Designing a minibinder against a DOD-type homing endonuclease domain

The target was a DOD-type homing endonuclease domain-containing protein from Candidatus Kaiserbacteria, and the sequence used may be only one domain of it. The site was a patch of helical surface together with an adjoining loop.

Target sequence: MGAIKTLRYPKKSHRKKVTIPKRSKALAEFHGIMLGDGGIGNPWQATITLNATKDREYARYIQKLVSDLFALAPVIIKSKDRDALRILINSTTTVDFLVSSGLSRGNKLAKGLRIPKWILAKPSYRLACVRGLVDTDGCIFIHKHVVAKKLYRNIGLTFSSRSPELIFQVAAILGEFKIVPHITMRGTDIYLYQADAVARYLEIFGSSNTRITSVYEQWRGDRAA

Starting binder, 63 residues: MEEELARLFAESLEYSGDFIAFAFSSGGRRYYLIKRGKELKVFTDEEEFIRELRRLIEEAKRR

Co-folded model of the target and the binder:
């Protein structure tokens, strides 16, 4: 899918200079972030909505990612009535580019939420995109189970989406790296239930979100102690 | 077989557009799924799944 040469700049004005990035691992990760927690609700603005408490460090990571990719400074707004923050990317040129590269305006789910073909074409892009998806729509958790009347604690990782195609694509990419996930009967949730699978995911895909990495490292440290 | 399956998943992703193929567990059992448009095919036999996946990849390579 090639870029569309319909990007617009105001004539005879001091316009904000933005960069149109080439395809890269960084852009693929940004696409995963947008597919997860992002939205394009109007022609001049892309938004990413995050948890204000749990995703504070990740928001800083995204600010730098956006700055490096597009040469623009996003605005961050904290909600007064919810534990949420929004990262605002205010540029018609950037929005036009994002749409031409595979993101949808308006209701993402209604428009068919999926990983674009240019990302699926390269293994490193697939890795980066899944990292962005899981870093936004994923959750790390402790789960308990009883074996022979003994309680065991283990770590798990989940990814959720109401898009069946996105769930299928992520499962296929995990399979490429020999990770076979559990998928719930509803088909909306991917689970990695075993510590070995979570470790393998993090070793291969990585994470840019301290909400995930700090919980995993604390869990590992507690078991080693 | 896991190595071949992982390689086939990687190859199928590069030709995605006509179908999606993956493995998953549910209820303690392993399943394999191929989706082509609105058609959904579920396998429990890995060798049968691999044969069909290879066929679809070759089909995609020819256009």

All structures and outcomes here were computed rather than measured, with changes in binding reflecting how a structure prediction model rated each variant's interface.

At the start, the binder's first helix laid A6, F9 and A10 against target E176, with F9 also covering G175. Binder L13 met target R126, A172 and I173, and binder E3 formed a salt bridge with target K178. On the binder's first strand, I20 and F22 lay against target F168, while S25 made backbone hydrogen bonds with P181 and I183 in the target loop. Each variant was built on the running best, initially this design, and compared with it.

With A6H, E14D and S25R in place, predicted binding was far weaker than for the running best. The model could no longer place the binder with confidence. Binder A6 had rested against target E176, E14 had grazed L120, A121, P123 and R126, and S25 had paired with the target loop. Histidine and arginine added bulk, while aspartate shortened the reach of an acidic group. Any of these could have been responsible, and none was kept.

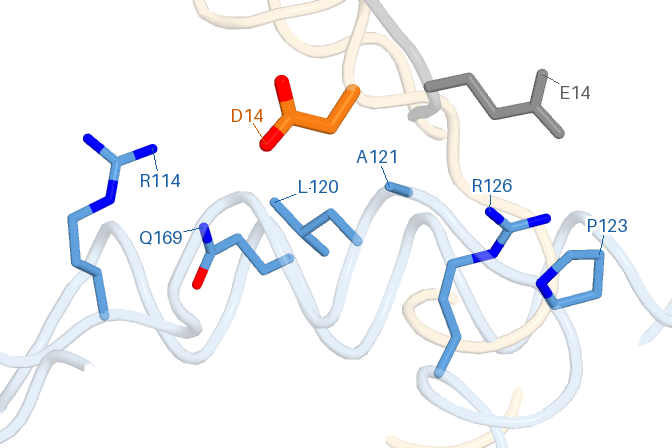
E14D laid onto the earlier design's pose near target L120, A121, P123 and R126, with the old side chain gray, the new one orange and target residues blue. Each close-up shows one of several predicted models, with close polar atoms joined by dashes; the text counts only contacts that most of the models share.

Next came E3R, F22L and S25Y, which together greatly enhanced predicted binding. Binder Y25 kept the backbone hydrogen bonds of serine and added side-chain contact with target V180 and H182. L22 retained target F168, A171 and A172 but gave up I183, and binder L33, on the second strand, came into contact with F168. R3 replaced the salt bridge with a positive charge close to target K178, which would ordinarily be unfavorable. Better nonpolar packing may have outweighed that cost, but this variant alone could not apportion credit. It became the running best, and all three edits were carried forward.

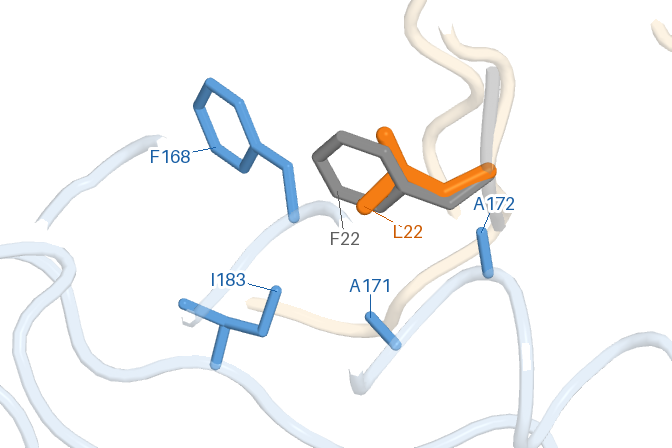
F22L beside target F168, A171, A172 and I183.

L13E was likely a large setback for binding. Binder L13 had sat against target R126, A172, I173 and E176, and with glutamate there the model found no reliable arrangement of the complex. A salt bridge to R126 might have seemed possible, but the edit also brought a negative charge toward nonpolar side chains and the acidic E176. The position appeared to need hydrophobic packing, and leucine stayed.

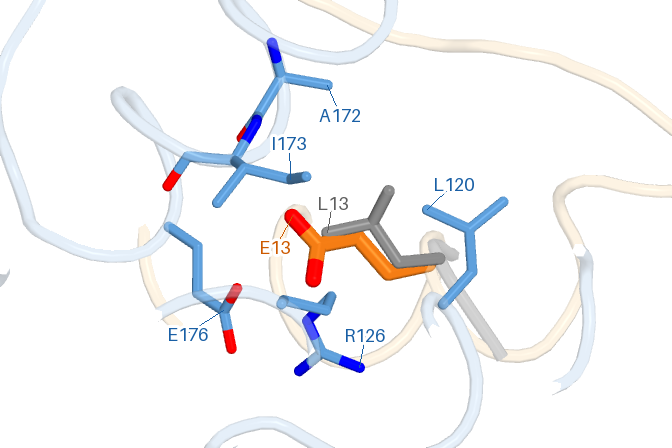
L13E laid onto the earlier design's pose among target L120, R126, A172, I173 and E176.

With L22F in place, binding was predicted to be weaker than for the running best. This reversal isolated one of the earlier edits. The ring regained target I183 and kept F168, A171 and A172, but binder L33 lost its contact with F168. The smaller leucine plausibly let the neighboring strand settle against the target, so a residue that touched more by itself could still make a poorer interface overall. L22 was retained.

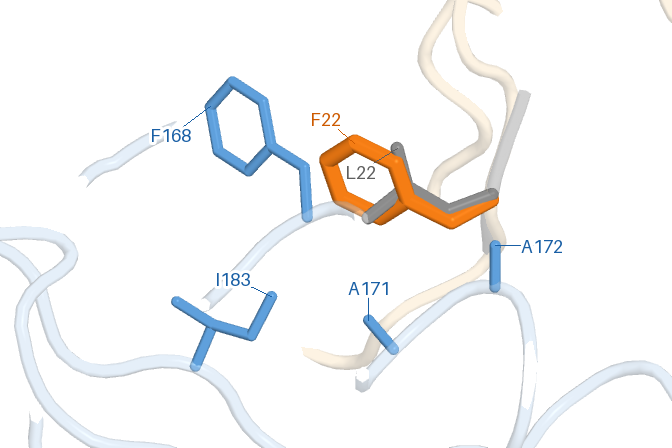
L22F beside target F168, A171, A172 and I183.

The edit R3K sharply diminished predicted binding. Binder R3 had held its charge near target K178, whereas lysine only brushed that residue. Both side chains are positive, and the contacts did not explain so large a difference. Arginine was kept.

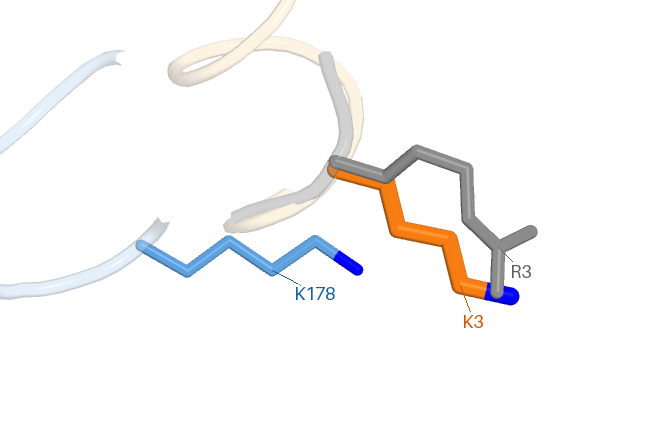
R3K near target K178.

A23R was likely a major step backward for binding. Binder A23, in the first strand, had made only glancing contact with target V180 and P181, and arginine pressed more fully against V180. The added contact brought no benefit, perhaps because a long, charged side chain was hard to accommodate where the strand approached the nonpolar part of the loop. The edit was dropped.

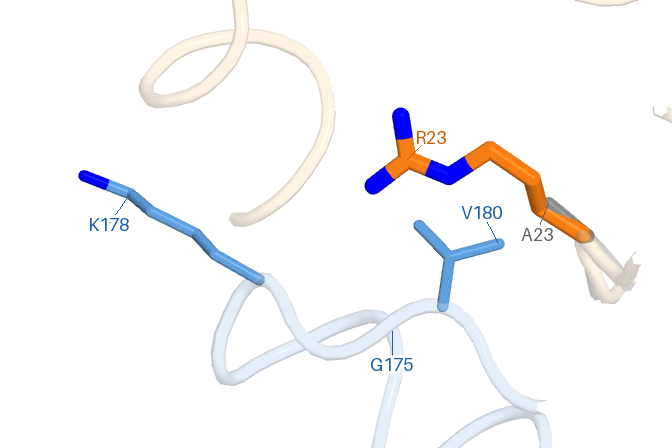
A23R near target G175, K178 and V180.

With A23E in place, modelled binding was far weaker than for the running best. Glutamate also lay against target V180, while binder L13 lost its contact with A172 and R3 was no longer close to K178, suggesting that the helix had shifted. Since both charges fared badly at position 23, the trouble was probably size or the burial of a charge of either sign. Alanine remained.

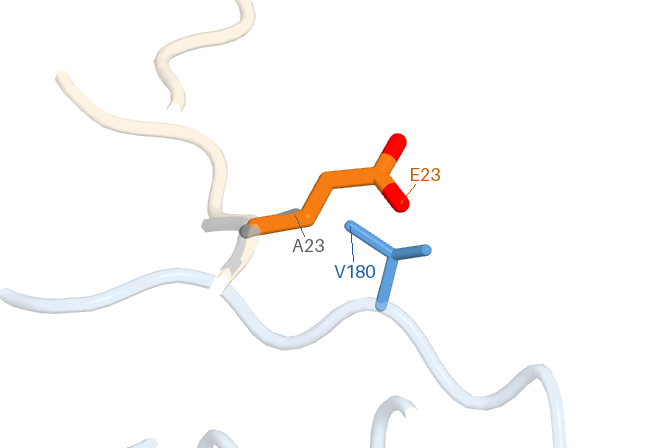
A23E next to target V180.

The combination of F9E, A10V and K35R greatly reduced predicted binding, leaving the binder without a dependable placement. Binder F9 had covered target G175 and E176, A10 had touched E176, and K35 had lain against F168. Glutamate replaced a hydrophobic ring with a negative charge beside an acidic target residue, and valine is branched and less suited to a helix than alanine. Both were plausible liabilities, though neither could be separated from the milder K35R. All were discarded.

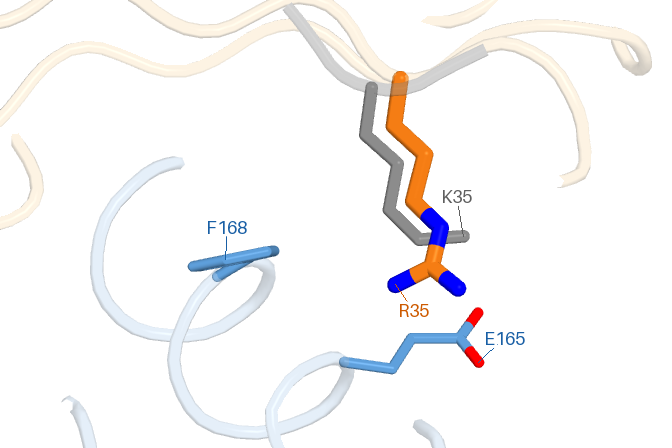
K35R laid onto the earlier design's pose near target E165 and F168.

Together, L22Y, F24L and Y25F were likely a severe loss for binding. No trustworthy complex emerged. Binder L22 had met target F168, A171 and A172, F24 had met I183, and Y25 had lain along V180 and H182. A ring at position 22 had already been disfavored, but this variant also shrank position 24 and removed a hydroxyl at 25, so the cause could not be assigned. The running best was unchanged.

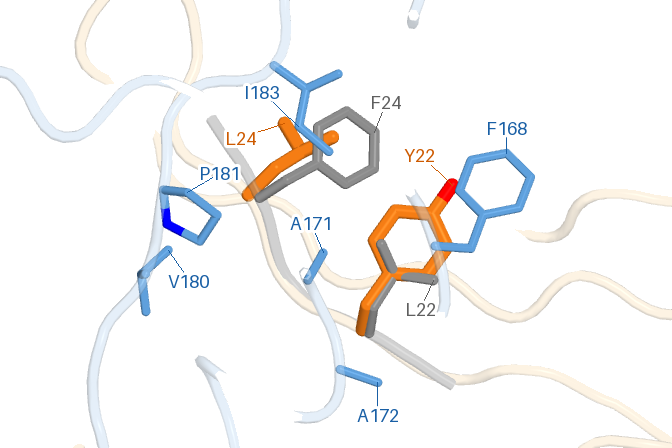
L22Y and F24L with target F168, A171, A172, V180, P181 and I183.

With F9L in place, computed binding was weaker than for the running best. Binder L9 still reached target G175 but no longer touched E176. Glycine has no side chain and leaves a shallow, open spot on a helix, which a broad ring can cover well. Leucine preserved the hydrophobic character but apparently covered too little, and F9 stayed.

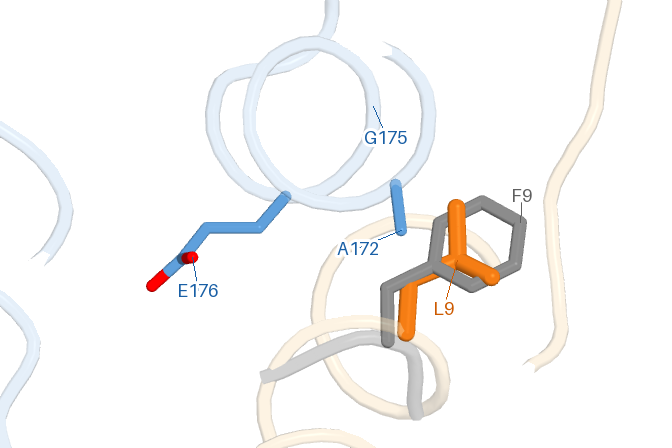
F9L beside target A172, G175 and E176.

The next variant carried F24Y, and predicted binding fell steeply. Binder residue 24 lay against target I183 both before and after, so the contacts offered no direct explanation. One possibility was that the added hydroxyl entered nonpolar surroundings without a hydrogen-bonding partner. Phenylalanine was kept.

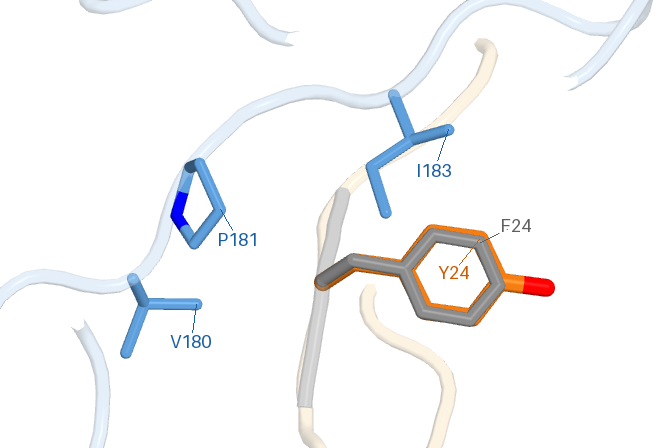
F24Y near target V180, P181 and I183.

F9H was likely a large setback for binding. The contacts of binder F9 with target G175 and E176 gave way to a complex that the model could not settle. Histidine is a flat ring, but a smaller and much more polar one. Taken with the less costly F9L, this suggested that hydrophobicity was the first requirement here and breadth the second. The edit was rejected.

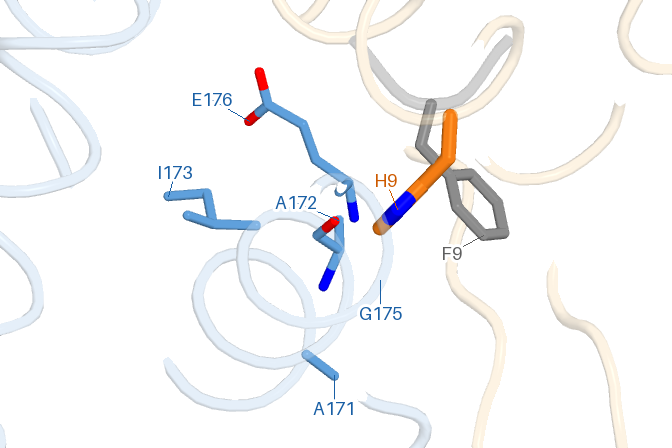
F9H laid onto the earlier design's pose beside target A171, A172, I173, G175 and E176.

With Y25F in place, predicted binding was much weaker than for the running best. Binder F25 kept the contacts with target V180 and H182 and the backbone hydrogen bonds with P181 and I183, so these did not account for the loss. Only a hydroxyl had been removed, which may have suited a partly exposed position beside the polar H182. Tyrosine stayed, and the preference ran opposite to that at position 24.

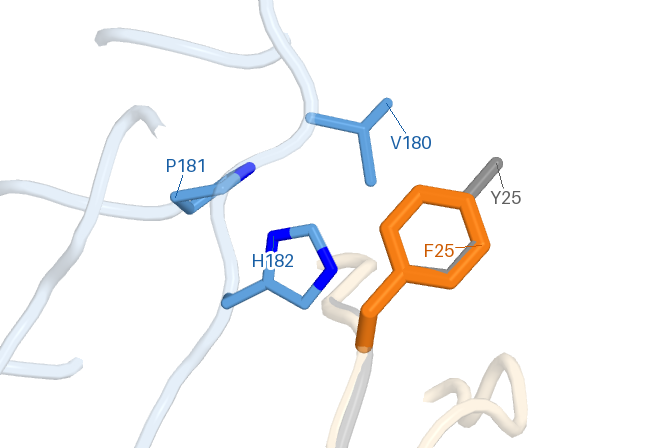
Y25F beside target V180, P181 and H182.

Here R3Q, G17Y and A21L were examined together, and they greatly diminished modelled binding. The binder's position became uncertain. Its R3 had been near target K178, its loop residue G17 had skimmed K117, and its A21 had skimmed A172. Replacing a loop glycine and enlarging a strand alanine might have strained the binder's own fold, but the effects could not be disentangled from the loss of arginine. None was carried forward.

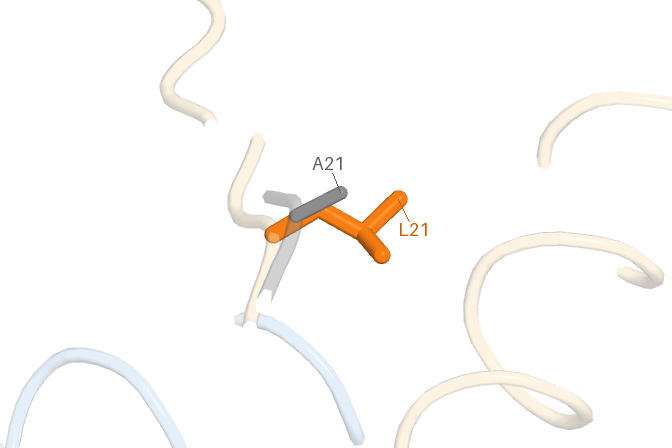
A21L laid onto the earlier design's pose, with no target residue close enough to be drawn.

S12M was likely a clear improvement in binding. Binder S12, in the first helix, had made no consistent contact with the target, whereas methionine lightly touched A172. Its flexible, nonpolar side chain may have extended the hydrophobic patch formed by binder F9 and L13. Methionine also favors helices more than serine does, which could have mattered given how light the contact was. This variant became the running best.

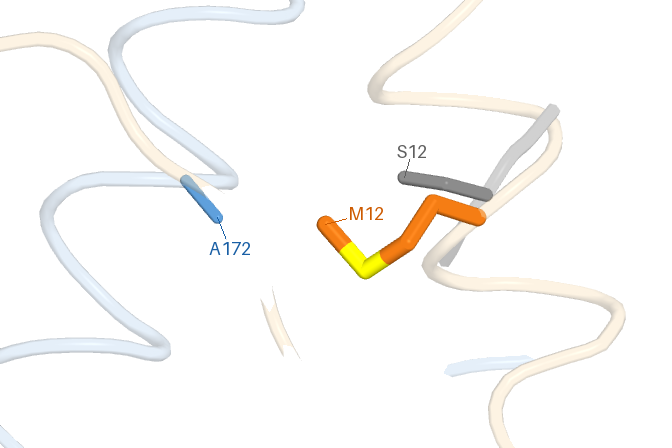
S12M near target A172.

With F9H, S16H and L22F in place, predicted binding was far weaker than for the running best. The model gave no secure docking of the binder. Its F9 had covered target G175 and E176, its loop residue S16 had brushed K117 and L120, and its L22 had met F168, A171 and A172. F9H and L22F had each been unfavorable alone, so the result said little about S16H. The edits were discarded.

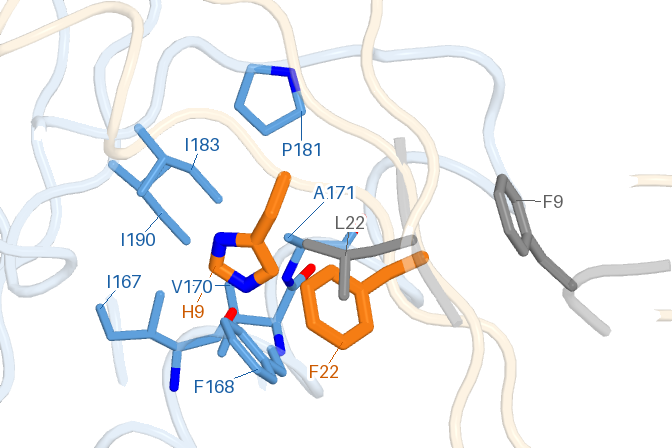
L22F and F9H laid onto the earlier design's pose, with target residues including F168, A171, P181 and I183.

The best design overall carried E3R, S12M, F22L and S25Y. It was predicted to bind far better than the start, and its interface was modelled with confidence, including a salt bridge between binder E14 and target R126.

Final binder: MERELARLFAEMLEYSGDFIALAFYSGGRRYYLIKRGKELKVFTDEEEFIRELRRLIEEAKRR

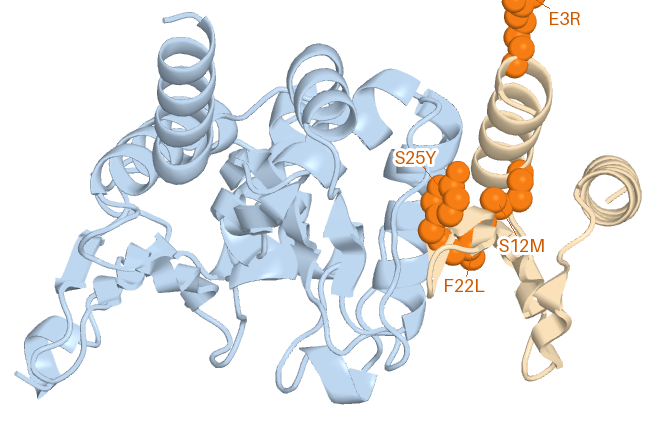
The whole final complex, with the target pale blue, the binder pale orange and the side chains that differ from the start as orange spheres.

Against this target, the predictions favored a largely hydrophobic helix face joined to a strand that hydrogen-bonded to the backbone of P181 and I183. On the binder's helix, they favored phenylalanine at 9 over target G175 and E176, leucine at 13 against R126, A172 and I173, and methionine at 12 near A172. On the strand, they favored leucine at 22, with I20, L33 and K35 also gathered around target F168, followed by a small alanine at 23, phenylalanine at 24 against I183, and tyrosine at 25 along V180 and H182. Arginine was preferred to lysine at 3, for reasons that remained unclear. The changes to avoid were polar or charged residues at 9 and 13, a ring at 22, long charged side chains at 23, and either adding a hydroxyl at 24 or removing the one at 25.